# Reshaping an antibody against a Legionella prophage protein

Our target is a prophage regulatory protein-like protein from Legionella, or possibly one domain of it: MTDLQEPQIYYMKDVKQLTRRSPLTLRRWWEKGKFPKPTKLHSSVLAWNAATIHRWLDENVPETNHDE

Our starting binder is this antibody Fv, numbered sequentially along each chain: VH: QVQLLESGGKLVKPGGSLRLSCAASGFTFDFYDMIWIRQAPGKGLEWISYIDPDGEKIIYADSLMGRFTISRDNAKNSLYLQMNSLRTEDTAVYYCARVKWIYLGGRITPVGFDHWGQGTLVTVSS VL: DIVMTQSPLSLPVTPGEPASISCRSSQSLLSSNGYNYLEWYLQKPGQSPQLLIYLASYRFSGVPDRFSGSGSGTDFTLKISRVEAEDAGVYYCMQDLQSPGTFGGGTKVEIK

A model of the two together, with the target as the first chain:
């Protein structure tokens, strides 16, 4: 069941905040198949499924999430 | 299994140049900030240079006085340190290290050096 | 640069006894996010340094629970509840709040 309080869609600003990486770095990664590729929306807005981003984080940042 | 392997350390004369390499394996090198740290014989650790995944942010310790250049080649999973105008004070074991990621407050935060190479000895002597 | 000062410089310890190492910084390491950017490393004889503690109090993966870090602001402590022979080496604190990062001068732990 989807958590209704979490966003379903992340935009570049959300992904930048989560990964702490520049858009140029993120683009280089997804072009190499090392980061999830975005969907291009109207007017060239880039979007990701939020679940896909969190799955990537779980796979690539294993000693994580010191939530306070 | 994460591995970092430094190479290129040797005896050089003052004023000389030397390039160190660090070969990475067992992880996605492109994702990680990398760092060089050195240790003079019988002395403590000194942070010397840092590079982010794409080489967009590079930082040097002021003690290097512009004599060293850090670089990386992500296609070769390799980190480099070009050392010029070497001085006797640069005599040290040089380590490469990987900066650890943590997920902190809803974002990735690089903190700590979780894997180090074995080091390569640079001796600067006349 | 933030100056890191460790004490003692040398710490002889009998196996099975506790050990405590102090690290002080010239500026607070407490970030606005509530975390202290202080790390502890161990360099065993003839080896590369290894990470023990990050963010002042979090043990790195595989580090035995006899190691604990504490402190906030400018004063930090690494404790070993019962020292083992394999714990011998030089311990370094490092601040990771500002670039360049800076290490303490080290504390040599010797097993008697």
């Amino acid at each position: 069941m989807t958590d209704l309080q979490e966003p379903q869609i992340y935009y570049m600003k959300d992904v930048k905040q989560l990964t702490r990486r520049s858009p140029l770095t993120l683009r280089r990664w997804w072009e190499k198949g090392k980061f999830p590729k975005p969907t291009k929306l109207h007017s060239s807005v880039l979007a990701w499924n939020a679940a896909t981003i969190h799955r990537w984080l779980d796979e690539n940042v294993p000693e994580t999430n010191h939530d306070e | 299994q994460v591995q970092l392997l430094e190479s290129g350390g040797k005896l050089v004369k003052p004023g000389g140049s030397l390039r160190l390499s660090c070969a990475a394996s067992g992880f996605t090198f492109d994702f990680y900030d990398m760092i060089w740290i050195r240790q003079a014989p019988g002395k403590g650790l000194e942070w010397i240079s840092y590079i982010d995944p794409d080489g967009e942010k590079i930082i040097y310790a002021d003690s290097l006085m512009g004599r060293f250049t850090i670089s990386r080649d992500n296609a070769k999973n390799s980190l480099y340190l070009q050392m010029n105008s070497l001085r006797t004070e640069d005599t040290a074991v040089y380590y490469c290290a990987r900066v650890k990621w943590i997920y902190l407050g809803g974002r990735i935060t690089p903190v700590g050096f979780d894997h180090w190479g074995q080091g390569t000895l640079v001796t600067v002597s006349s | 640069d933030i100056v890191m000062t460790q004490s003692p410089l040398s710490l002889p310890v009998t196996p099975g006894e506790p050990a405590s190492i102090s690290c002080r910084s010239s500026q607070s390491l407490l970030s606005s996010n509530g975390y202290n950017y202080l790390e502890w490393y161990l360099q065993k004889p003839g080896q590369s340094p290894q990470l023990l503690i990050y963010l002042a109090s979090y043990r790195f993966s595989g580090v035995p629970d006899r190691f604990s870090g504490s402190g906030s602001g400018t004063d930090f402590t690494l404790k070993i509840s019962r020292v083992e022979a394999e714990d011998a080496g030089v311990y370094y604190c490092m601040q990771d709040l500002q670039s360049p990062g800076t290490f303490g001068g080290g504390t040599k732990v010797e097993i008697k």

The site on the target combines positive charges, from Arg20, Arg21, Arg28, Lys32 and Lys34, with hydrophobic surface from Leu18, Trp29, Trp56, Leu57 and Val61. The heavy-chain loops cover most of it, while the light chain meets the stretch from Glu63 to His66.

Every structure here is computed, and every gain, loss or tie is a calculated estimate rather than a measurement. Each step makes swaps in the best design so far, which we call the reference.

## Step 1: heavy-chain D54M and P110F

With heavy-chain D54M and P110F, the design ranks far higher than the start. In CDR-H2, Met54 gives up the aspartate's hydrogen bond to target Thr25 and salt bridge to Arg28, but still lies against both. In CDR-H3, where proline has no lasting contact, Phe110 reaches target Arg20 and Arg21. Aromatic rings pair well with arginine, which may help, though we cannot divide the credit. Both swaps enter the reference.

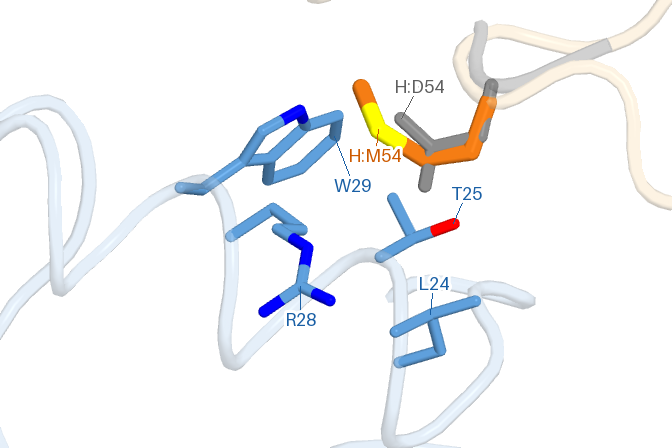
Heavy-chain D54M is shown with the old side chain gray, the new one orange, and target Leu24, Thr25, Arg28 and Trp29 blue. Each close-up shows one of several predicted models, with close polar atoms joined by dashes; the text follows the consensus of the predictions, so the two can differ.

## Step 2: heavy-chain D33L and F110L

Heavy-chain D33L with F110L is predicted to be severely damaging. The antibody can no longer be placed reliably, so we reason from the old contacts. Leucine cannot reproduce the salt bridge from CDR-H1 Asp33 to target Arg21, or the flat ring of Phe110.

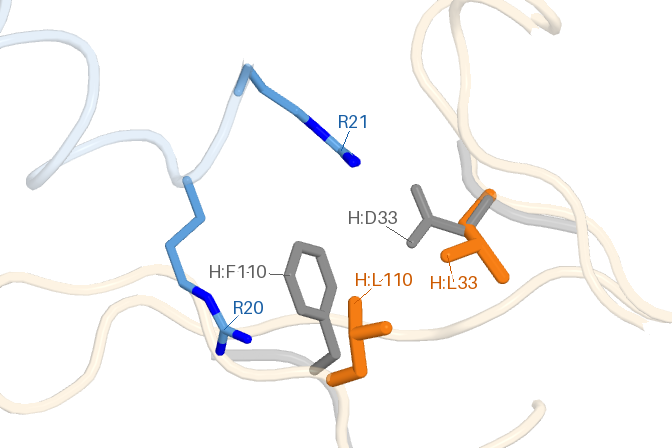
Heavy-chain D33L and F110L are laid onto the reference pose beside target Arg20 and Arg21.

## Step 3: light-chain Y58N

Light-chain Y58N ranks lower. In CDR-L2, Tyr58 rests against target Thr64, whereas asparagine only grazes Glu68. Losing the ring's broad surface probably matters, and a new hydrogen bond from heavy-chain Tyr103 to target His54 does not compensate.

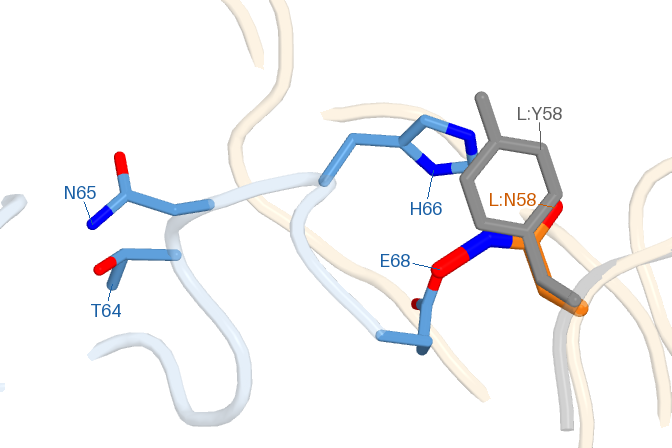
Light-chain Y58N appears with target Thr64, Asn65, His66 and Glu68.

## Step 4: heavy-chain D30N and W101F

The calculation strongly disfavors heavy-chain D30N with W101F and finds no dependable pose. Asparagine removes the CDR-H1 charge that pairs with target Lys32 and Lys34. Phenylalanine shrinks the CDR-H3 ring that meets target Trp56 and Val61. Either could be responsible.

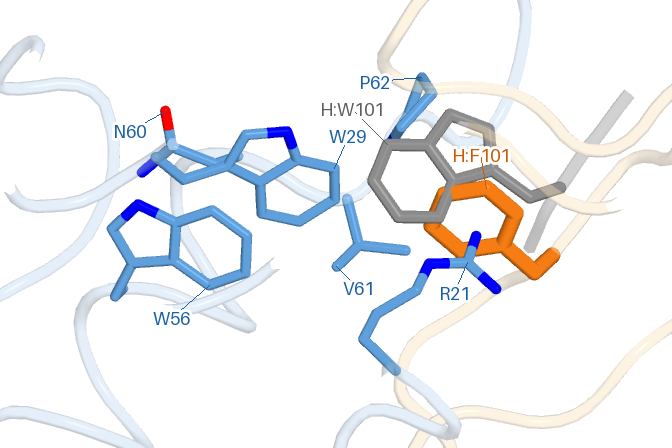
Heavy-chain W101F is drawn near target Arg21, Trp56 and Val61.

## Step 5: heavy-chain I102V and F110I

Heavy-chain I102V with F110I is far inferior by the score, and its placement is uncertain. In CDR-H3, Ile102 only brushes target Val61, Pro62 and Thr64. Suspicion therefore leans toward putting a branched side chain in place of the ring beside the target's arginines, but neither swap is isolated.

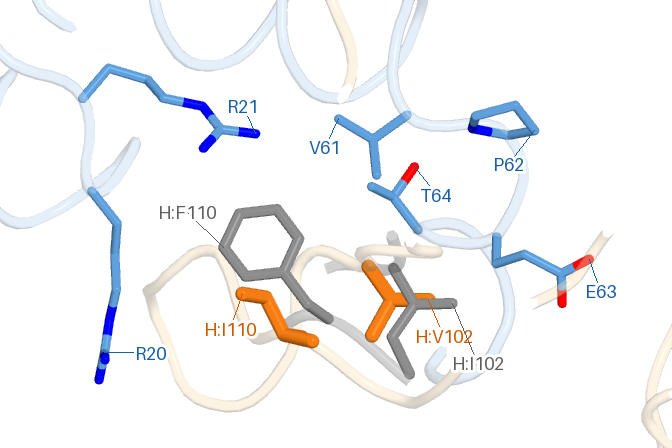
Heavy-chain I102V and F110I appear with target Arg20, Arg21 and Val61 through Thr64.

## Step 6: heavy-chain F110G and light-chain Y58R

Combining heavy-chain F110G with light-chain Y58R is predicted to be damaging. Glycine loses touch with target Arg20 and Arg21, and the new arginine leaves target Thr64 and merely skims Asn65. Both rings are gone, yet the setback is milder than the last, a difference the contacts do not explain.

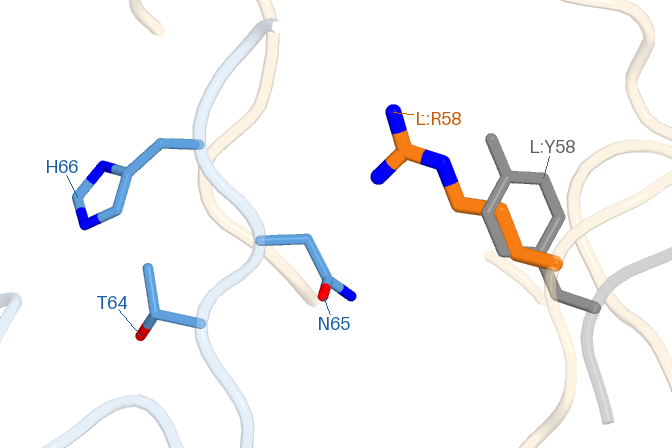
Light-chain Y58R is shown beside target Thr64, Asn65 and His66.

## Step 7: heavy-chain E56H and light-chain Y58L

Heavy-chain E56H with light-chain Y58L ranks far lower and gives no trustworthy complex. In the reference, CDR-H2 Glu56 hydrogen-bonds to target Ser22 and Thr25 and touches Leu24. Histidine may fit those hydroxyls poorly, while leucine again removes the light-chain ring.

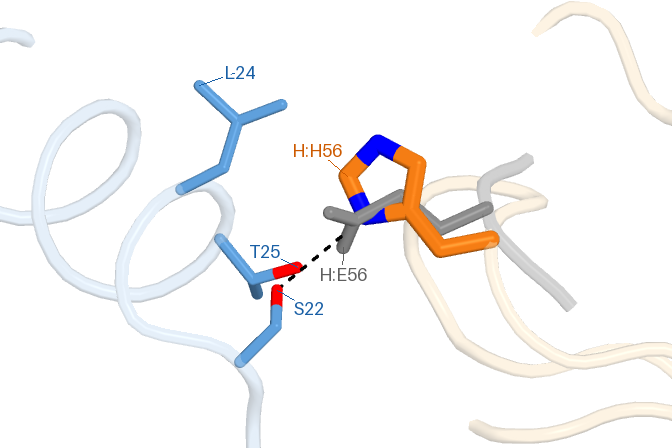
Heavy-chain E56H appears with target Ser22, Leu24 and Thr25.

## Step 8: heavy-chain D33A

On its own, heavy-chain D33A is heavily disfavored by the calculation, and the pose becomes unreliable. Alanine deletes the carboxylate that pairs with target Arg21. Since nothing else is swapped, we can infer that this salt bridge is an anchor, and its loss could also account for step 2.

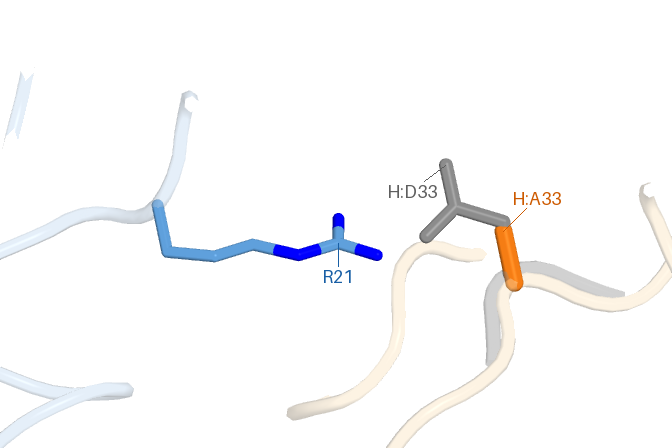
Heavy-chain D33A is overlaid on the reference pose next to target Arg21.

## Step 9: heavy-chain F31L and I108F

Heavy-chain F31L with I108F is predicted to be very damaging, leaving the docking unresolved. In CDR-H1, Phe31 nestles among target Trp29, Lys34, Trp56 and Asn60. In CDR-H3, Ile108 fits against target Thr19, Leu57 and Val61. Leucine may underfill the first space, and phenylalanine may crowd the second.

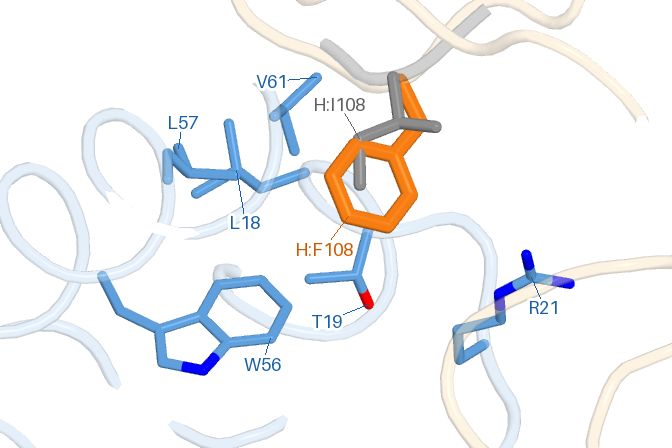
Heavy-chain I108F is drawn among target Leu18, Thr19, Leu57 and Val61.

## Step 10: heavy-chain Y103F and I108V

Heavy-chain Y103F with I108V is superior by the score. In CDR-H3, Phe103 keeps the tyrosine's contacts with target Leu18 and Leu57, nonpolar partners that need no hydroxyl. Val108 preserves the main-chain hydrogen bond with target Leu18 and the contact with Thr19, but trades Leu57 and Val61 for Arg20. The trimmed loop may settle better, even though light-chain Tyr58 slips off target Thr64. We carry both swaps forward.

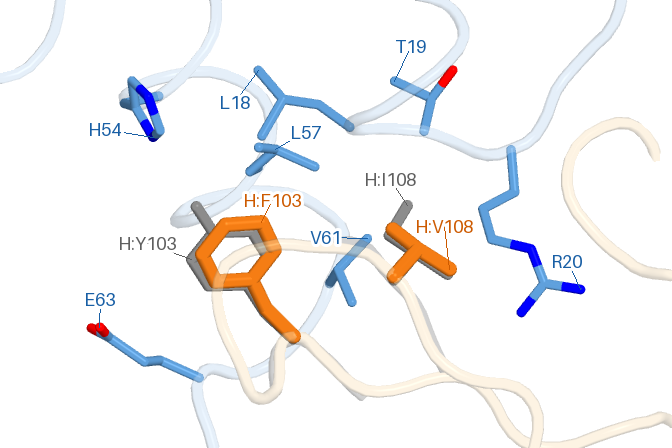
Heavy-chain Y103F and I108V appear with target Leu18, Thr19, Arg20, Leu57 and Val61.

## Step 11: heavy-chain R107Y and light-chain Y54L

Heavy-chain R107Y with light-chain Y54L is predicted to be tolerated, ranking about level. In CDR-H3, Tyr107 still meets target Leu18 but sheds both the contact with Arg20 and the repulsion from it, effects that may cancel. In the light-chain framework, position 54 stays on the fringe near target Thr64. The reference is unchanged.

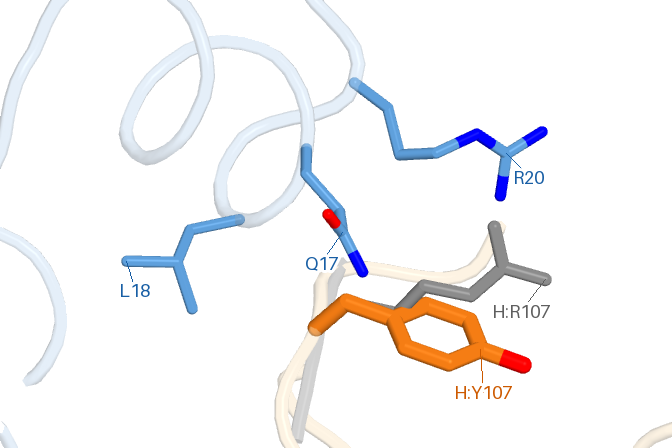
Heavy-chain R107Y is shown near target Gln17, Leu18 and Arg20.

## Step 12: heavy-chain W101Q

Heavy-chain W101Q is predicted to be advantageous. Tryptophan's contacts with target Trp56 and Val61 give way to a hydrogen bond from glutamine to Arg21. Heavy-chain Phe103 gains a main-chain hydrogen bond with target Pro62, heavy-chain Val108 reaches target Val61, and light-chain Tyr58 returns to target Thr64. The slimmer side chain seemingly lets its neighbours seat more closely. This becomes the reference.

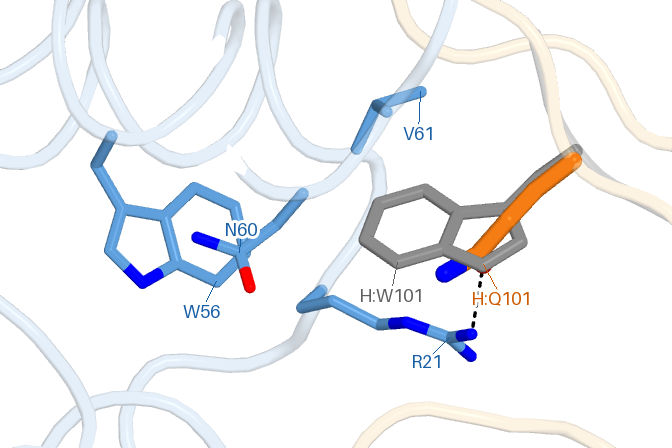
Heavy-chain W101Q appears with target Arg21, Trp56, Asn60 and Val61.

## Step 13: heavy-chain F31Y and L104I

By the score, heavy-chain F31Y with L104I is roughly equivalent. Tyr31 keeps the ring's contacts and adds a hydrogen bond to the backbone of target Lys34, while CDR-H3 Ile104 meets target Thr64 more fully than leucine does. Extra contacts need not bring a net gain, and we keep the reference.

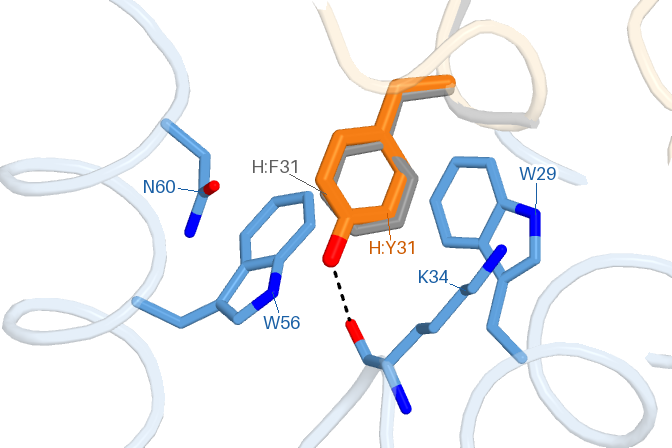
Heavy-chain F31Y is drawn among target Trp29, Lys34, Trp56 and Asn60.

## Step 14: heavy-chain E56D and I102F

The calculation disfavors heavy-chain E56D with I102F. The shorter Asp56 finds a salt bridge with target Arg28 but abandons Ser22, Leu24 and Thr25. Phe102 touches target Thr64, as isoleucine does. Glutamate's reach may be worth more than the new charge pair, although the added ring could share the blame.

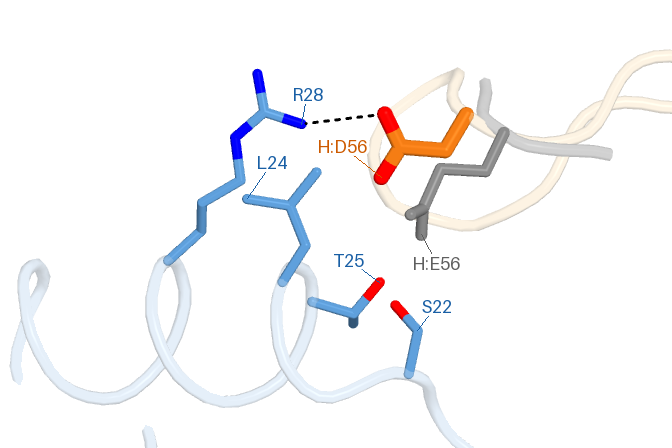
Heavy-chain E56D appears with target Ser22, Leu24, Thr25 and Arg28.

## Step 15: heavy-chain D52R and light-chain Y58H

With heavy-chain D52R and light-chain Y58H, the design ranks much lower and has no credible placement. In CDR-H2, Asp52 lies just within reach of target Arg21, so arginine there may bring repulsion. Histidine also offers less surface than tyrosine to target Thr64 and His66.

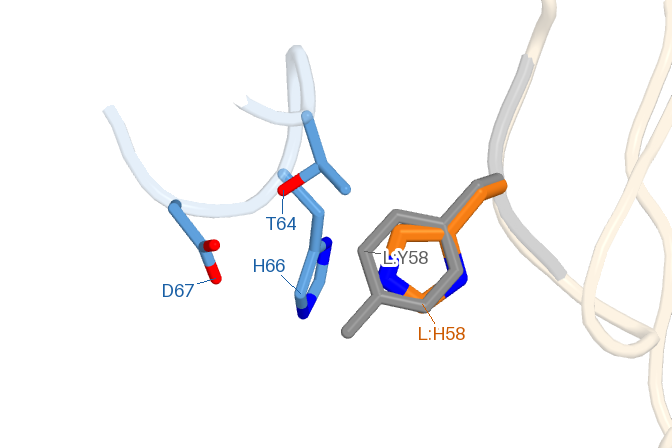
Light-chain Y58H is laid onto the reference pose near target Thr64, His66 and Asp67.

## Step 16: heavy-chain P53G and V108P

Heavy-chain P53G with V108P is greatly inferior by the score, and its binding mode is unclear. Glycine removes the rigid CDR-H2 ring that rests on target Arg21 and Trp29. Proline at 108 lacks an amide hydrogen and could disrupt backbone bonding to target Leu18 and Arg20.

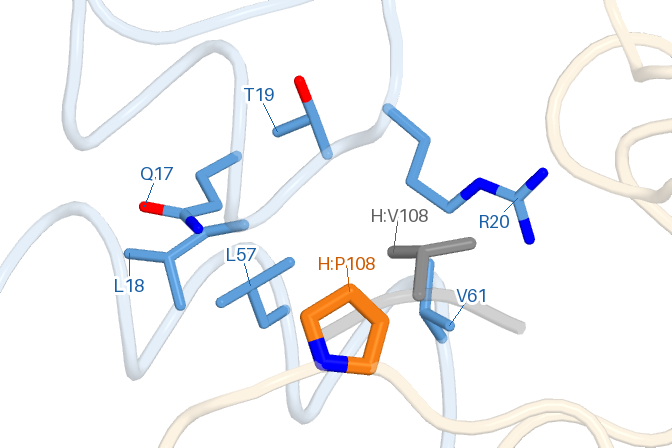
Heavy-chain V108P is shown with target Leu18, Thr19, Arg20 and Val61.

## Step 17: heavy-chain P53D and F110Q

Heavy-chain P53D with F110Q is strongly disfavored by the calculation, again without a convincing pose. Polar groups replace the rings that meet target Arg20, Arg21 and Trp29. Even beside arginine, an added acid may be a poor substitute for a close fit.

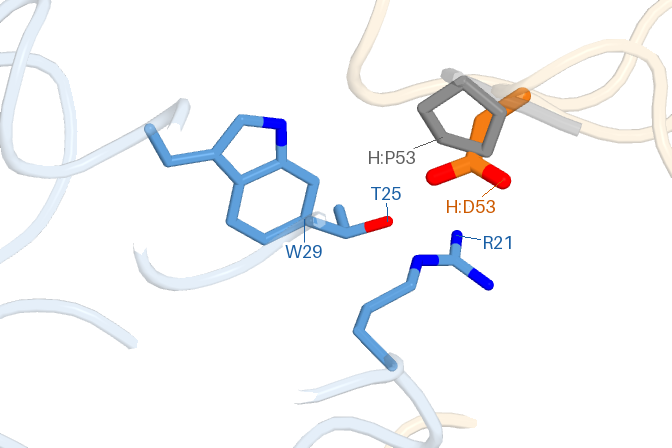
Heavy-chain P53D appears beside target Arg21, Thr25 and Trp29.

## The final design: heavy-chain D54M, W101Q, Y103F, I108V and P110F

The best design is the reference from step 12, which ranks far higher than the start and has a confidently predicted interface: VH: QVQLLESGGKLVKPGGSLRLSCAASGFTFDFYDMIWIRQAPGKGLEWISYIDPMGEKIIYADSLMGRFTISRDNAKNSLYLQMNSLRTEDTAVYYCARVKQIFLGGRVTFVGFDHWGQGTLVTVSS VL: DIVMTQSPLSLPVTPGEPASISCRSSQSLLSSNGYNYLEWYLQKPGQSPQLLIYLASYRFSGVPDRFSGSGSGTDFTLKISRVEAEDAGVYYCMQDLQSPGTFGGGTKVEIK

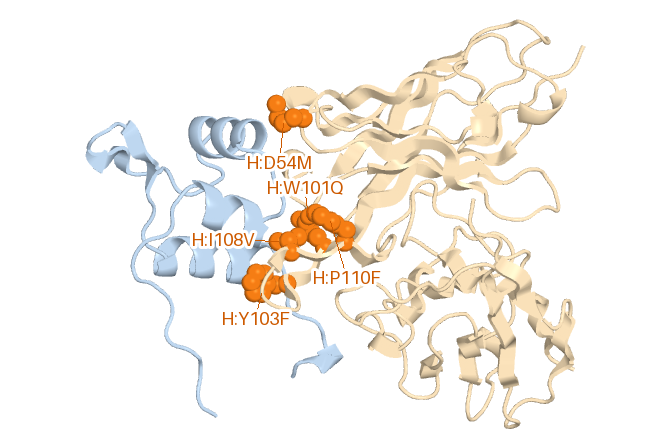
The final complex shows the target in pale blue, the binder in pale orange and the changed side chains as orange spheres.

So what does this target want? The predictions favor a heavy chain that surrounds target Arg21 with an acid at 33, a hydrogen-bonding glutamine at 101, proline at 53 and an aromatic ring at 110. Single swaps support the first two, as they do light-chain Tyr58 beside target Thr64.

The remaining preferences come from paired swaps. On the heavy chain, the predictions favor Asp30 facing the target's lysines, an aromatic at 31 between its tryptophans, Met54 against Thr25 and Arg28, and a long acid at 56 reaching Ser22 and Thr25. They also favor Phe103 against the target's leucines and a compact residue at 108 with its backbone free to bond.

They argue against neutralizing those acids, removing the rings at heavy-chain 53 and 110 or light-chain 58, adding positive charge at heavy-chain 52, and putting proline or a bulky ring at heavy-chain 108.